How does a small binder hold a surface where opposite charges sit close to greasy patches? That is the problem posed by this target, an IclR-like helix-turn-helix domain-containing protein from Acidobacteriota. On its helices, acidic E50 and E65 lie near oily I66 and small A69 and A70, with basic K72 and K73 close by. Loop residues such as M4 and G8 offer a flexible edge with exposed backbone. A binder has to match each patch without burying a charge that has no partner.

The binder is a nanobody, a single antibody domain that makes contact mainly through three loops, CDR1, CDR2 and CDR3. Residues are counted straight along each chain, not by an antibody numbering scheme. All structures and binding outcomes here are computed, not measured in a laboratory.

Target sequence: MPCMNNNGEITEMARKILTAMSESASLPEIAAKTDVPLYRIRGAVRELVEAGLAAEQDQNYVITEIGAAALKKSGISL

Starting binder, the first parent sequence: QVQLVESGGGLVQPGRSLRLSCAASGYISSDSAMAWYRQAPGKQRELVASIIGSGGINYADSVKGRFTISRDNGKNTVYLQMNSLKPEDTAVYYCNVNVPNYWGQGTQVTVSS

The two are predicted to dock like this:
């Protein structure tokens, strides 16, 4: 379930997931927005939170400022 | 419980350099993102530089090419080398660890003639 490449950049899967939580979203909402199964979303979001790219708020998730900076570096602006 | 202590701030002339340090009083996972933020009077705090656990580094456009973030995981310390300082860099600089979310008290950087 990798969200980062060997060179420390975020993966395409991570970009989709972080974009889907540009506003606070639940795991099922993220799964629906990304068309990724919930069980994969659960693991990927945990990795993003542990890396500091996402934050949990009342069982919802939102991109952090660090996550947004990583998206911008990868060519995606929110 | 972890405390972050920033140091290295001061009053400098434009074009000069400062090196900020942030030392953690306890264990910080090497996987945790560490960052520098700044806040000028009357403005919102902005992200200046970040380094994530996998080694990815990002900078604000206004500091890219002038500032360098680095981390010494064995010392739980993050640094910000600030070169070619400008008056618009004047702010209180804060160190942050993102997981768990810890903040330092801040160190003042003033760039003025």
């Amino acid at each position: 379930m990798p969200c980062m490449n060997n060179n420390g950049e975020i993966t395409e899967m991570a970009r989709k997931i972080l974009t889907a939580m540009s506003e606070s979203a639940s795991l099922p909402e993220i799964a629906a927005k990304t068309d990724v199964p919930l069980y994969r979303i659960r693991g990927a979001v945990r990795e993003l939170v542990e890396a500091g790219l996402a934050a949990e708020q009342d069982q919802n998730y939102v991109i952090t400022e660090i996550g947004a900076a990583a998206l911008k570096k990868s060519g995606i602006s929110l | 419980q972890v405390q972050l202590v920033e140091s290295g701030g001061g009053l400098v002339q434009p074009g000069r350099s400062l090196r900020l340090s942030c030392a953690a009083s306890g264990y910080i996972s090497s996987d945790s993102a560490m960052a520098w933020y700044r806040q000028a009077p009357g403005k919102q705090r902005e992200l200046v530089a970040s380094i994530i656990g996998s080694g990815g580094i990002n900078y604000a456009d206004s500091v890219k090419g002038r500032f360098t973030i680095s981390r010494d995981n064995g010392k739980n310390t993050v640094y910000l080398q600030m070169n070619s300082l400008k008056p618009e860099d004047t702010a209180v600089y804060y160190c942050n660890v993102n997981v768990p979310n810890y903040w330092g008290q801040g160190t003042q950087v003033t760039v003025s003639s």

The model gives this parent sequence no reliable placement on the target, so its contacts cannot yet be read. Each mutant below is compared with the parent sequence of the moment, and a mutation is kept only if the prediction improves.

What happens if N98, in CDR3, loses its side chain through N98G? Asparagine is polar and can hydrogen bond; glycine is bare and flexible. The parent's contacts here are unknown.

Result: The mutant is less likely to bind, by the model, and the parent sequence stays. It has no trustworthy placement either, so the contacts cannot explain the drop. Losing a polar side chain from a loop that also becomes more flexible is one possible reason.

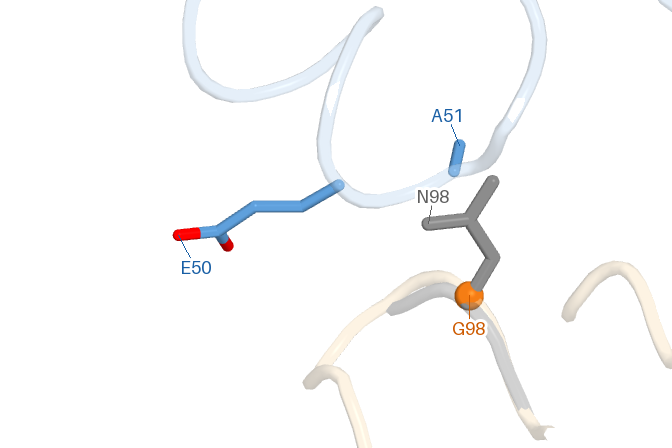
Close-up of N98G, with the old binder laid onto the new pose: old side chain gray, new one orange, target residues E50 and A51 blue. Throughout, dashed lines are the polar contacts of just the one model drawn; a bond that most other predictions lack is treated as absent in the text.

Does an aromatic ring help at position 57 in CDR2? The mutation is I57Y, from a greasy side chain to a larger one with a hydroxyl group. What I57 touches in the parent is not reliably known.

Result: Predicted affinity is essentially unchanged, and the parent sequence stays. In the mutant, the backbone of Y57 hydrogen bonds to target K73. Since the backbone makes this bond, the ring itself may add little.

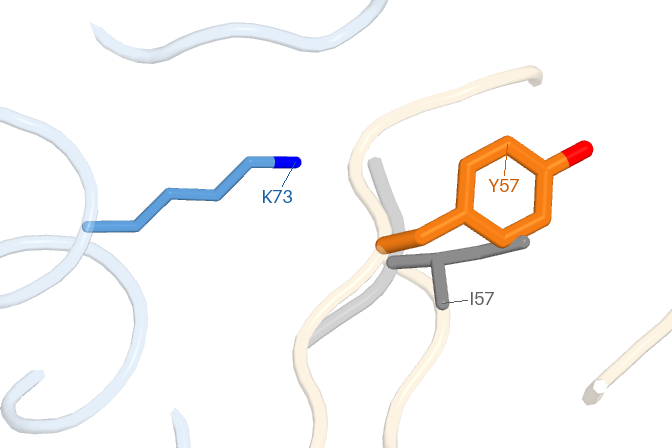
Close-up of I57Y, with target residue K73.

Can S50, in CDR2, do without its small hydroxyl side chain? The mutation is S50G, and the parent again offers no dependable contacts for comparison.

Result: The mutant is inferior by the score, so S50 remains. No reliable placement emerges, and the reason stays open, though glycine does take away the only side-chain atoms this position could use.

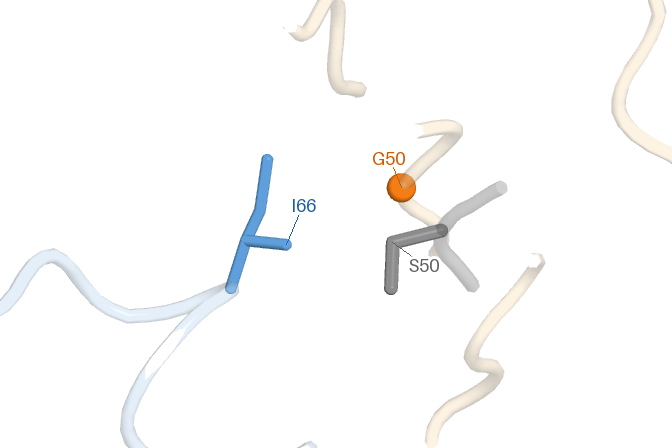
Close-up of S50G, with target residue I66.

What does reversing a charge do in CDR1? D31K replaces acidic aspartate with basic lysine. The contacts of D31 in the parent are not known with confidence.

Result: The mutation is computed to be favorable, and D31K is carried forward into a new parent sequence. K31 lies only lightly against target E50 and A51. Removing a negative charge from the neighborhood of acidic E50 is a likely part of the gain.

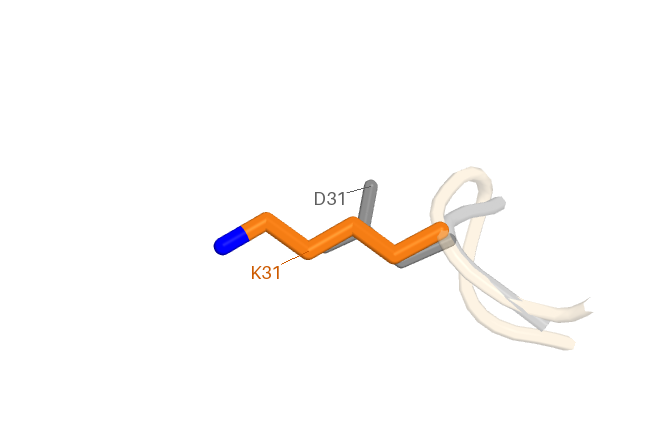
Close-up of D31K, where no target residue is close enough to be drawn.

In the new parent sequence, A35 in CDR1 lightly touches target I66. Does it matter if its single methyl group goes, as in A35G?

Result: It makes no clear difference to predicted affinity, and A35 is retained. G35 keeps the same light contact with I66. The change in size is small, which fits the flat outcome.

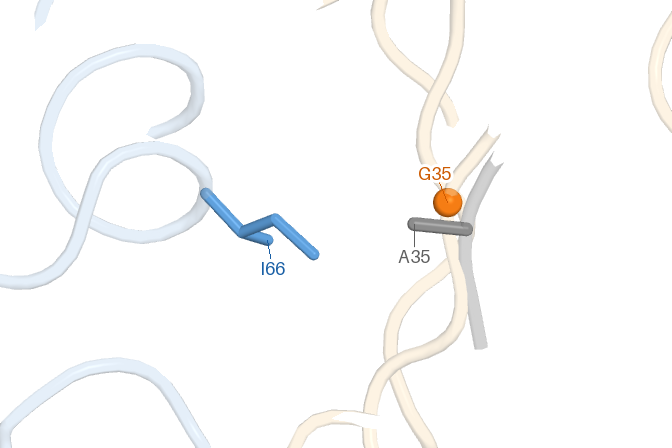
Close-up of A35G, with target residue I66.

S54, in CDR2, rests against target M4 and G8, and its side chain hydrogen bonds to the backbone of G8. Can threonine, which keeps the hydroxyl but adds a methyl group, take over in S54T?

Result: The mutant scores about level with its parent, which is not replaced. T54 has only slight contact with M4, N7 and G8, and the hydrogen bond is gone. The extra bulk may disturb the fit, yet the model charges little for it.

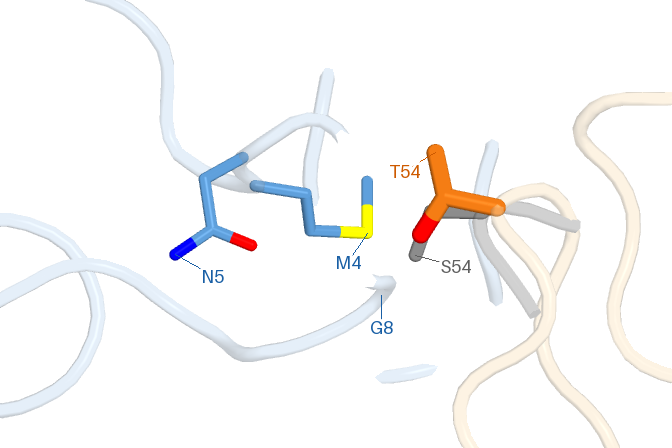
Close-up of S54T, with target residues M4, N5 and G8.

N58, in CDR2, sits against target A69 and K73. What if this neutral side chain becomes long and positively charged, as in N58R?

Result: Predicted affinity is lower, and N58 stays in the parent sequence. The mutant has no dependable placement, so its new contacts are unknown. A larger, charged side chain may simply suit the space beside small A69 less well than asparagine does.

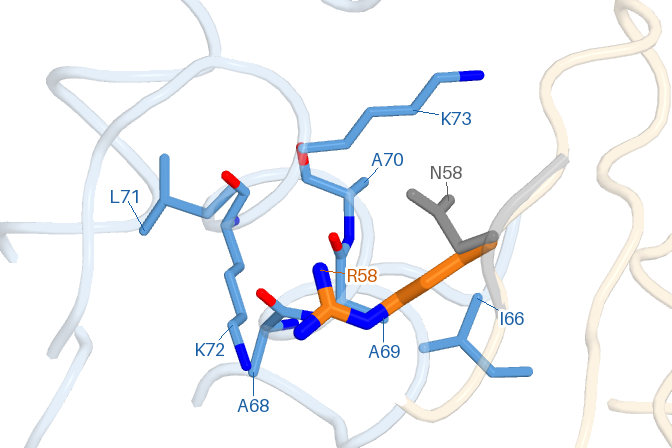
Close-up of N58R, with the variant laid onto the earlier design's pose and target residues I66, A68, A69, A70, L71, K72 and K73.

Would the opposite charge do better beside K73? N58E tests an acidic side chain in the same place, where asparagine touches A69 and K73.

Result: This mutation, too, is computed to be unfavorable, and the parent is unchanged. Again the placement is unreliable. Attraction to K73 evidently does not rescue the mutant in the model, so the trouble may lie in putting any charge next to A69.

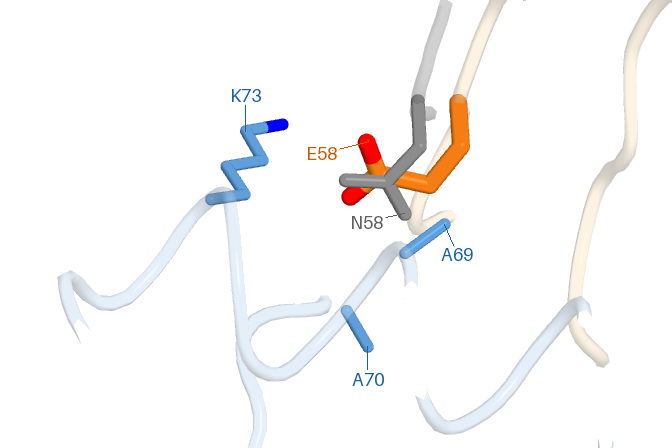
Close-up of N58E, with target residues A69, A70 and K73.

G56, in CDR2, makes a slight contact with target G8. Is there room for a branched, greasy side chain, as in G56V?

Result: The mutant is less likely to bind, by the model, and G56 is kept. No firm placement is found. Valine is bulkier and stiffer than glycine, so crowding or a loss of loop freedom could be responsible.

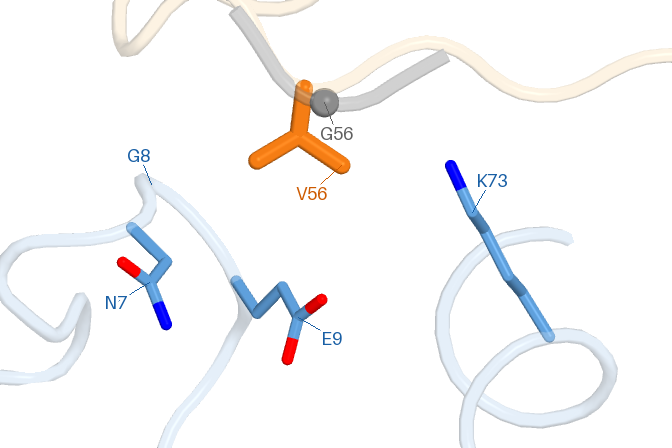
Close-up of G56V, with target residues N7, G8, E9 and K73.

S50G now returns in the parent that carries K31. Here S50 can be seen resting against target I66. Does the improved background change the answer?

Result: The mutant is far inferior by the score, and S50 stays. The reliable placement is lost as well. Glycine has no side chain to fill the space against I66, which probably contributes.

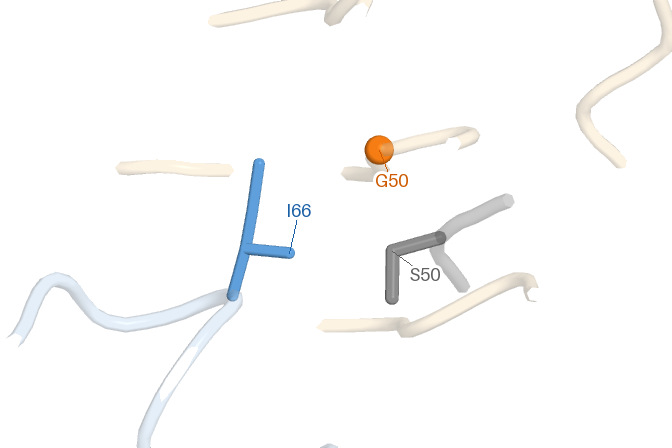
Close-up of S50G in the K31 background, with target residue I66.

What if S54, with its contacts to M4 and G8 and its hydrogen bond to the backbone of G8, becomes acidic through S54D?

Result: Predicted affinity holds steady, with no reason to replace the parent. D54 makes no lasting contact with the target. Elsewhere, binder R45 forms a salt bridge with target E65, and binder I52 moves against L53 and I66; these gains may offset the loss.

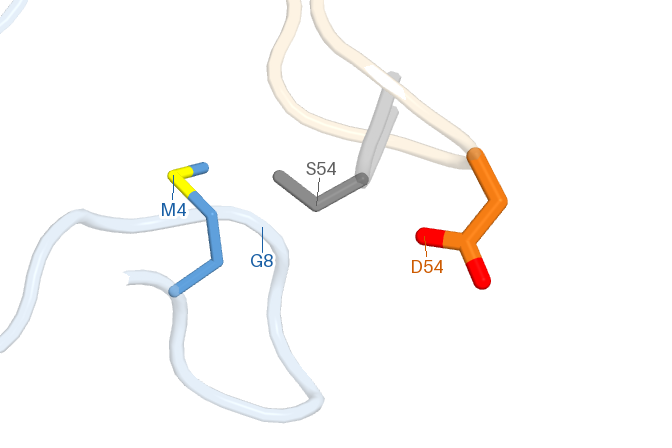
Close-up of S54D, with target residues M4 and G8.

Does K31 need its positive charge? K31Q swaps it for a neutral, polar side chain where lysine lightly touches E50 and A51.

Result: The model sees no real difference, and K31 stays. Q31 makes the same light contacts. The benefit of D31K may therefore come more from removing the aspartate than from adding a positive charge.

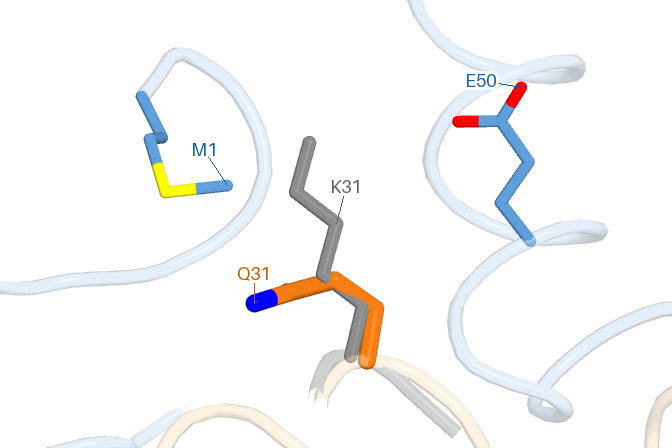
Close-up of K31Q, with target residues M1 and E50.

Position 57 comes up again, now in the K31 parent, where the backbone of I57 hydrogen bonds to K73. What does a polar side chain do here, as in I57Q?

Result: Predicted affinity is higher, and I57Q joins D31K in the parent sequence. The backbone bond to K73 remains, and binder G56 gains a backbone-to-backbone hydrogen bond with target G8. That added bond may help, but no contact of the glutamine side chain itself accounts for the gain.

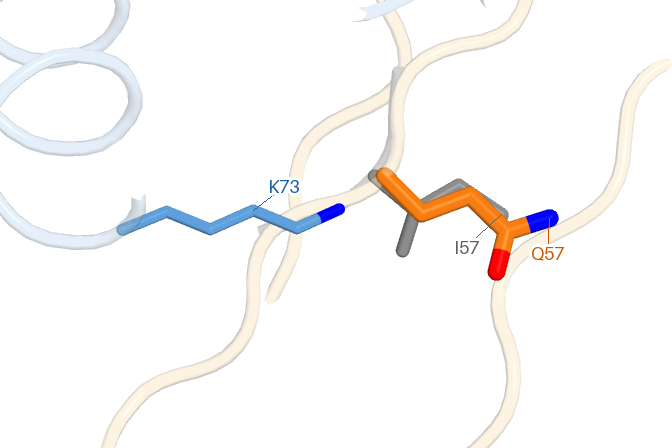
Close-up of I57Q, with target residue K73.

G55, in CDR2, lightly touches target G8. Can a long, basic side chain reach further across the loop, as in G55R?

Result: It can, yet the mutant is rated on a par with the parent, which stays. The R55 side chain hydrogen bonds to the backbone of N6 and lies against N7, while I52 gains contacts with M4, L53 and I66. In exchange, the K31 salt bridge with E50 and the S54 contacts with M4 and G8 disappear. Gains and losses seem to cancel.

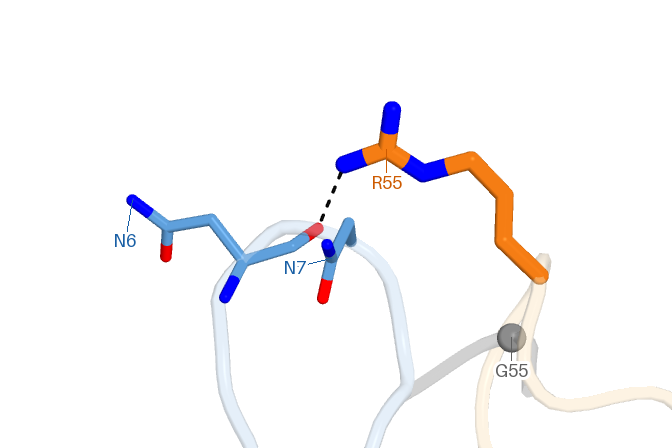
Close-up of G55R, with target residues N6 and N7.

If S50 rests against I66, would a large aromatic ring cover more of that greasy patch? The mutation is S50Y.

Result: The mutation is computed to be strongly unfavorable, and S50 remains. Y50 does reach both I66 and A69, and Y37 moves against E65. But L47 leaves E65, and S54 loses M4 and its bond to G8. The ring is probably too large to fit without displacing its neighbors.

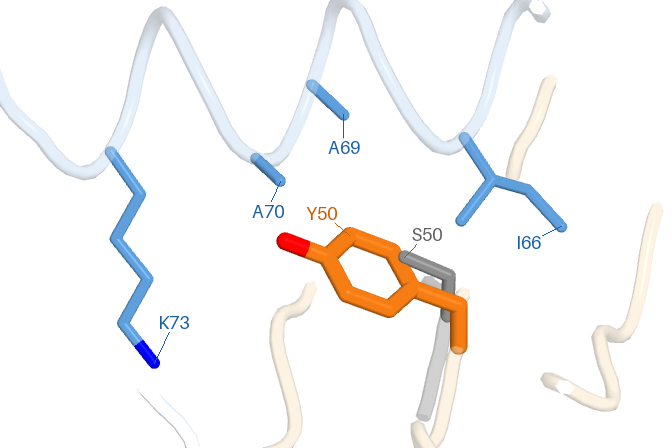
Close-up of S50Y, with target residues I66, A69, A70 and K73.

What does the smallest possible addition do at G55, which only grazes G8? G55A adds one methyl group.

Result: The score barely moves, and the parent sequence carries on. A55 lightly touches N7 and G8, and I52 gains L53 and I66. The K31 salt bridge with E50 and the S54 contacts with M4 and G8 are lost, so a trade-off again seems likely.

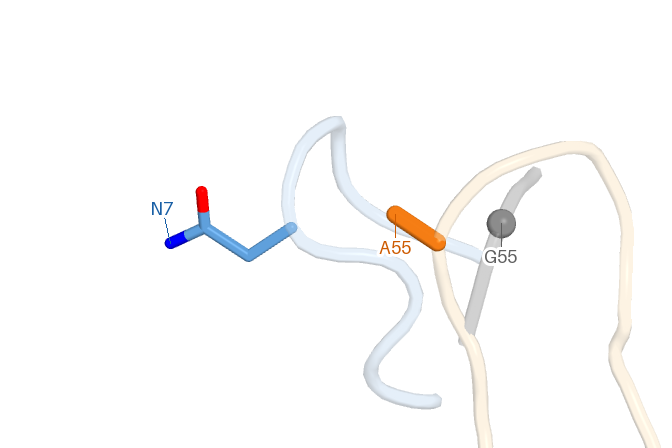
Close-up of G55A, with target residue N7.

V99, in CDR3, has slight contact with target V49, E50 and G52. What if it becomes proline, a greasy residue whose ring stiffens the backbone? The mutation is V99P.

Result: The mutant is far superior by the score, and V99P is added to D31K and I57Q in the parent. P99 sits firmly against V49 and E50. This comes despite the loss of L47's contact with E65 and of N98's contacts with G52, including a hydrogen bond to its backbone. A stiffer loop that holds its shape is a plausible reason.

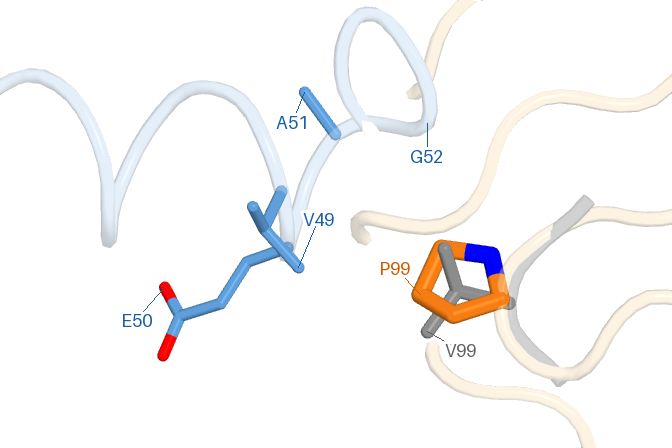
Close-up of V99P, with target residues V49, E50, A51 and G52.

S32, in CDR1, lightly touches E50 and A51. Would a larger, greasy side chain strengthen that contact, as in S32I?

Result: Predicted affinity is much lower, and S32 stays. I32 touches the same two residues just as lightly. Y37 gains a hydrogen bond to E65 and L47 rests against E65, but the K31 salt bridge with E50 is lost. A bulky, oily side chain probably sits poorly beside charged E50.

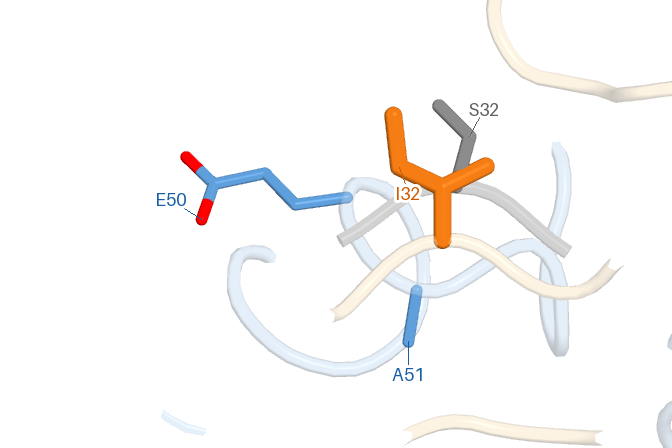
Close-up of S32I, with target residues E50 and A51.

Is it proline's ring that matters at position 99, or would any greasy side chain do? P99L tests this where proline rests against V49 and E50.

Result: The mutant is much less likely to bind, by the model, and P99 is kept. L99 still meets E50 but no longer V49. L47 gains E65 and N98 gains G52, without making up the difference. Leucine is greasy but lacks proline's stiffness, which supports rigidity as part of the explanation.

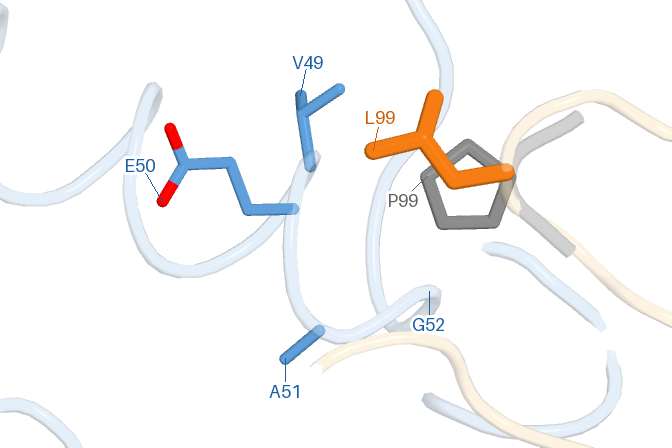
Close-up of P99L, with target residues V49, E50, A51 and G52.

The best design by prediction is therefore the starting nanobody with D31K, I57Q and V99P. It is rated far above the start, and the model now places it with confidence.

Final binder: QVQLVESGGGLVQPGRSLRLSCAASGYISSKSAMAWYRQAPGKQRELVASIIGSGGQNYADSVKGRFTISRDNGKNTVYLQMNSLKPEDTAVYYCNVNPPNYWGQGTQVTVSS

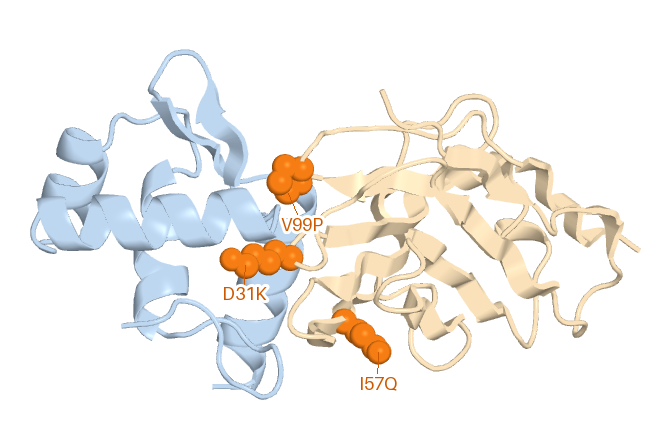
The whole final complex, with the target pale blue, the binder pale orange and the side chains that differ from the start shown as orange spheres.

What does this target want from a binder? The predictions favor a stiff, greasy residue at position 99, where proline meets V49 and E50 and both valine and leucine score far worse. At position 31, next to E50, they favor a side chain without negative charge: lysine forms a salt bridge in the final model, but glutamine scored about as well in an earlier parent. Position 32 beside it should stay small and polar.

Around I66, a small side chain suits position 50, since both glycine and tyrosine are unfavorable. A33, A35 and L47 also line this patch, though A35 tolerated glycine. Position 58 favors neutral asparagine against A69 and K73, and neither charge is a good replacement. At 57 glutamine is preferred, although its visible bond to K73 comes from the backbone and the side chain's role is unclear.

Near M4 and G8, glycine is the better choice at 56 than valine, while 54 and 55 accept changes with little predicted effect. R45 pairs with E65 and D61 with K72 in the final model; neither was mutated, so their worth is inferred from the contacts alone. Above all, the predictions advise against bulk in tight places and charges without a suitable partner, and they show that a new contact does not help if it costs the contacts around it.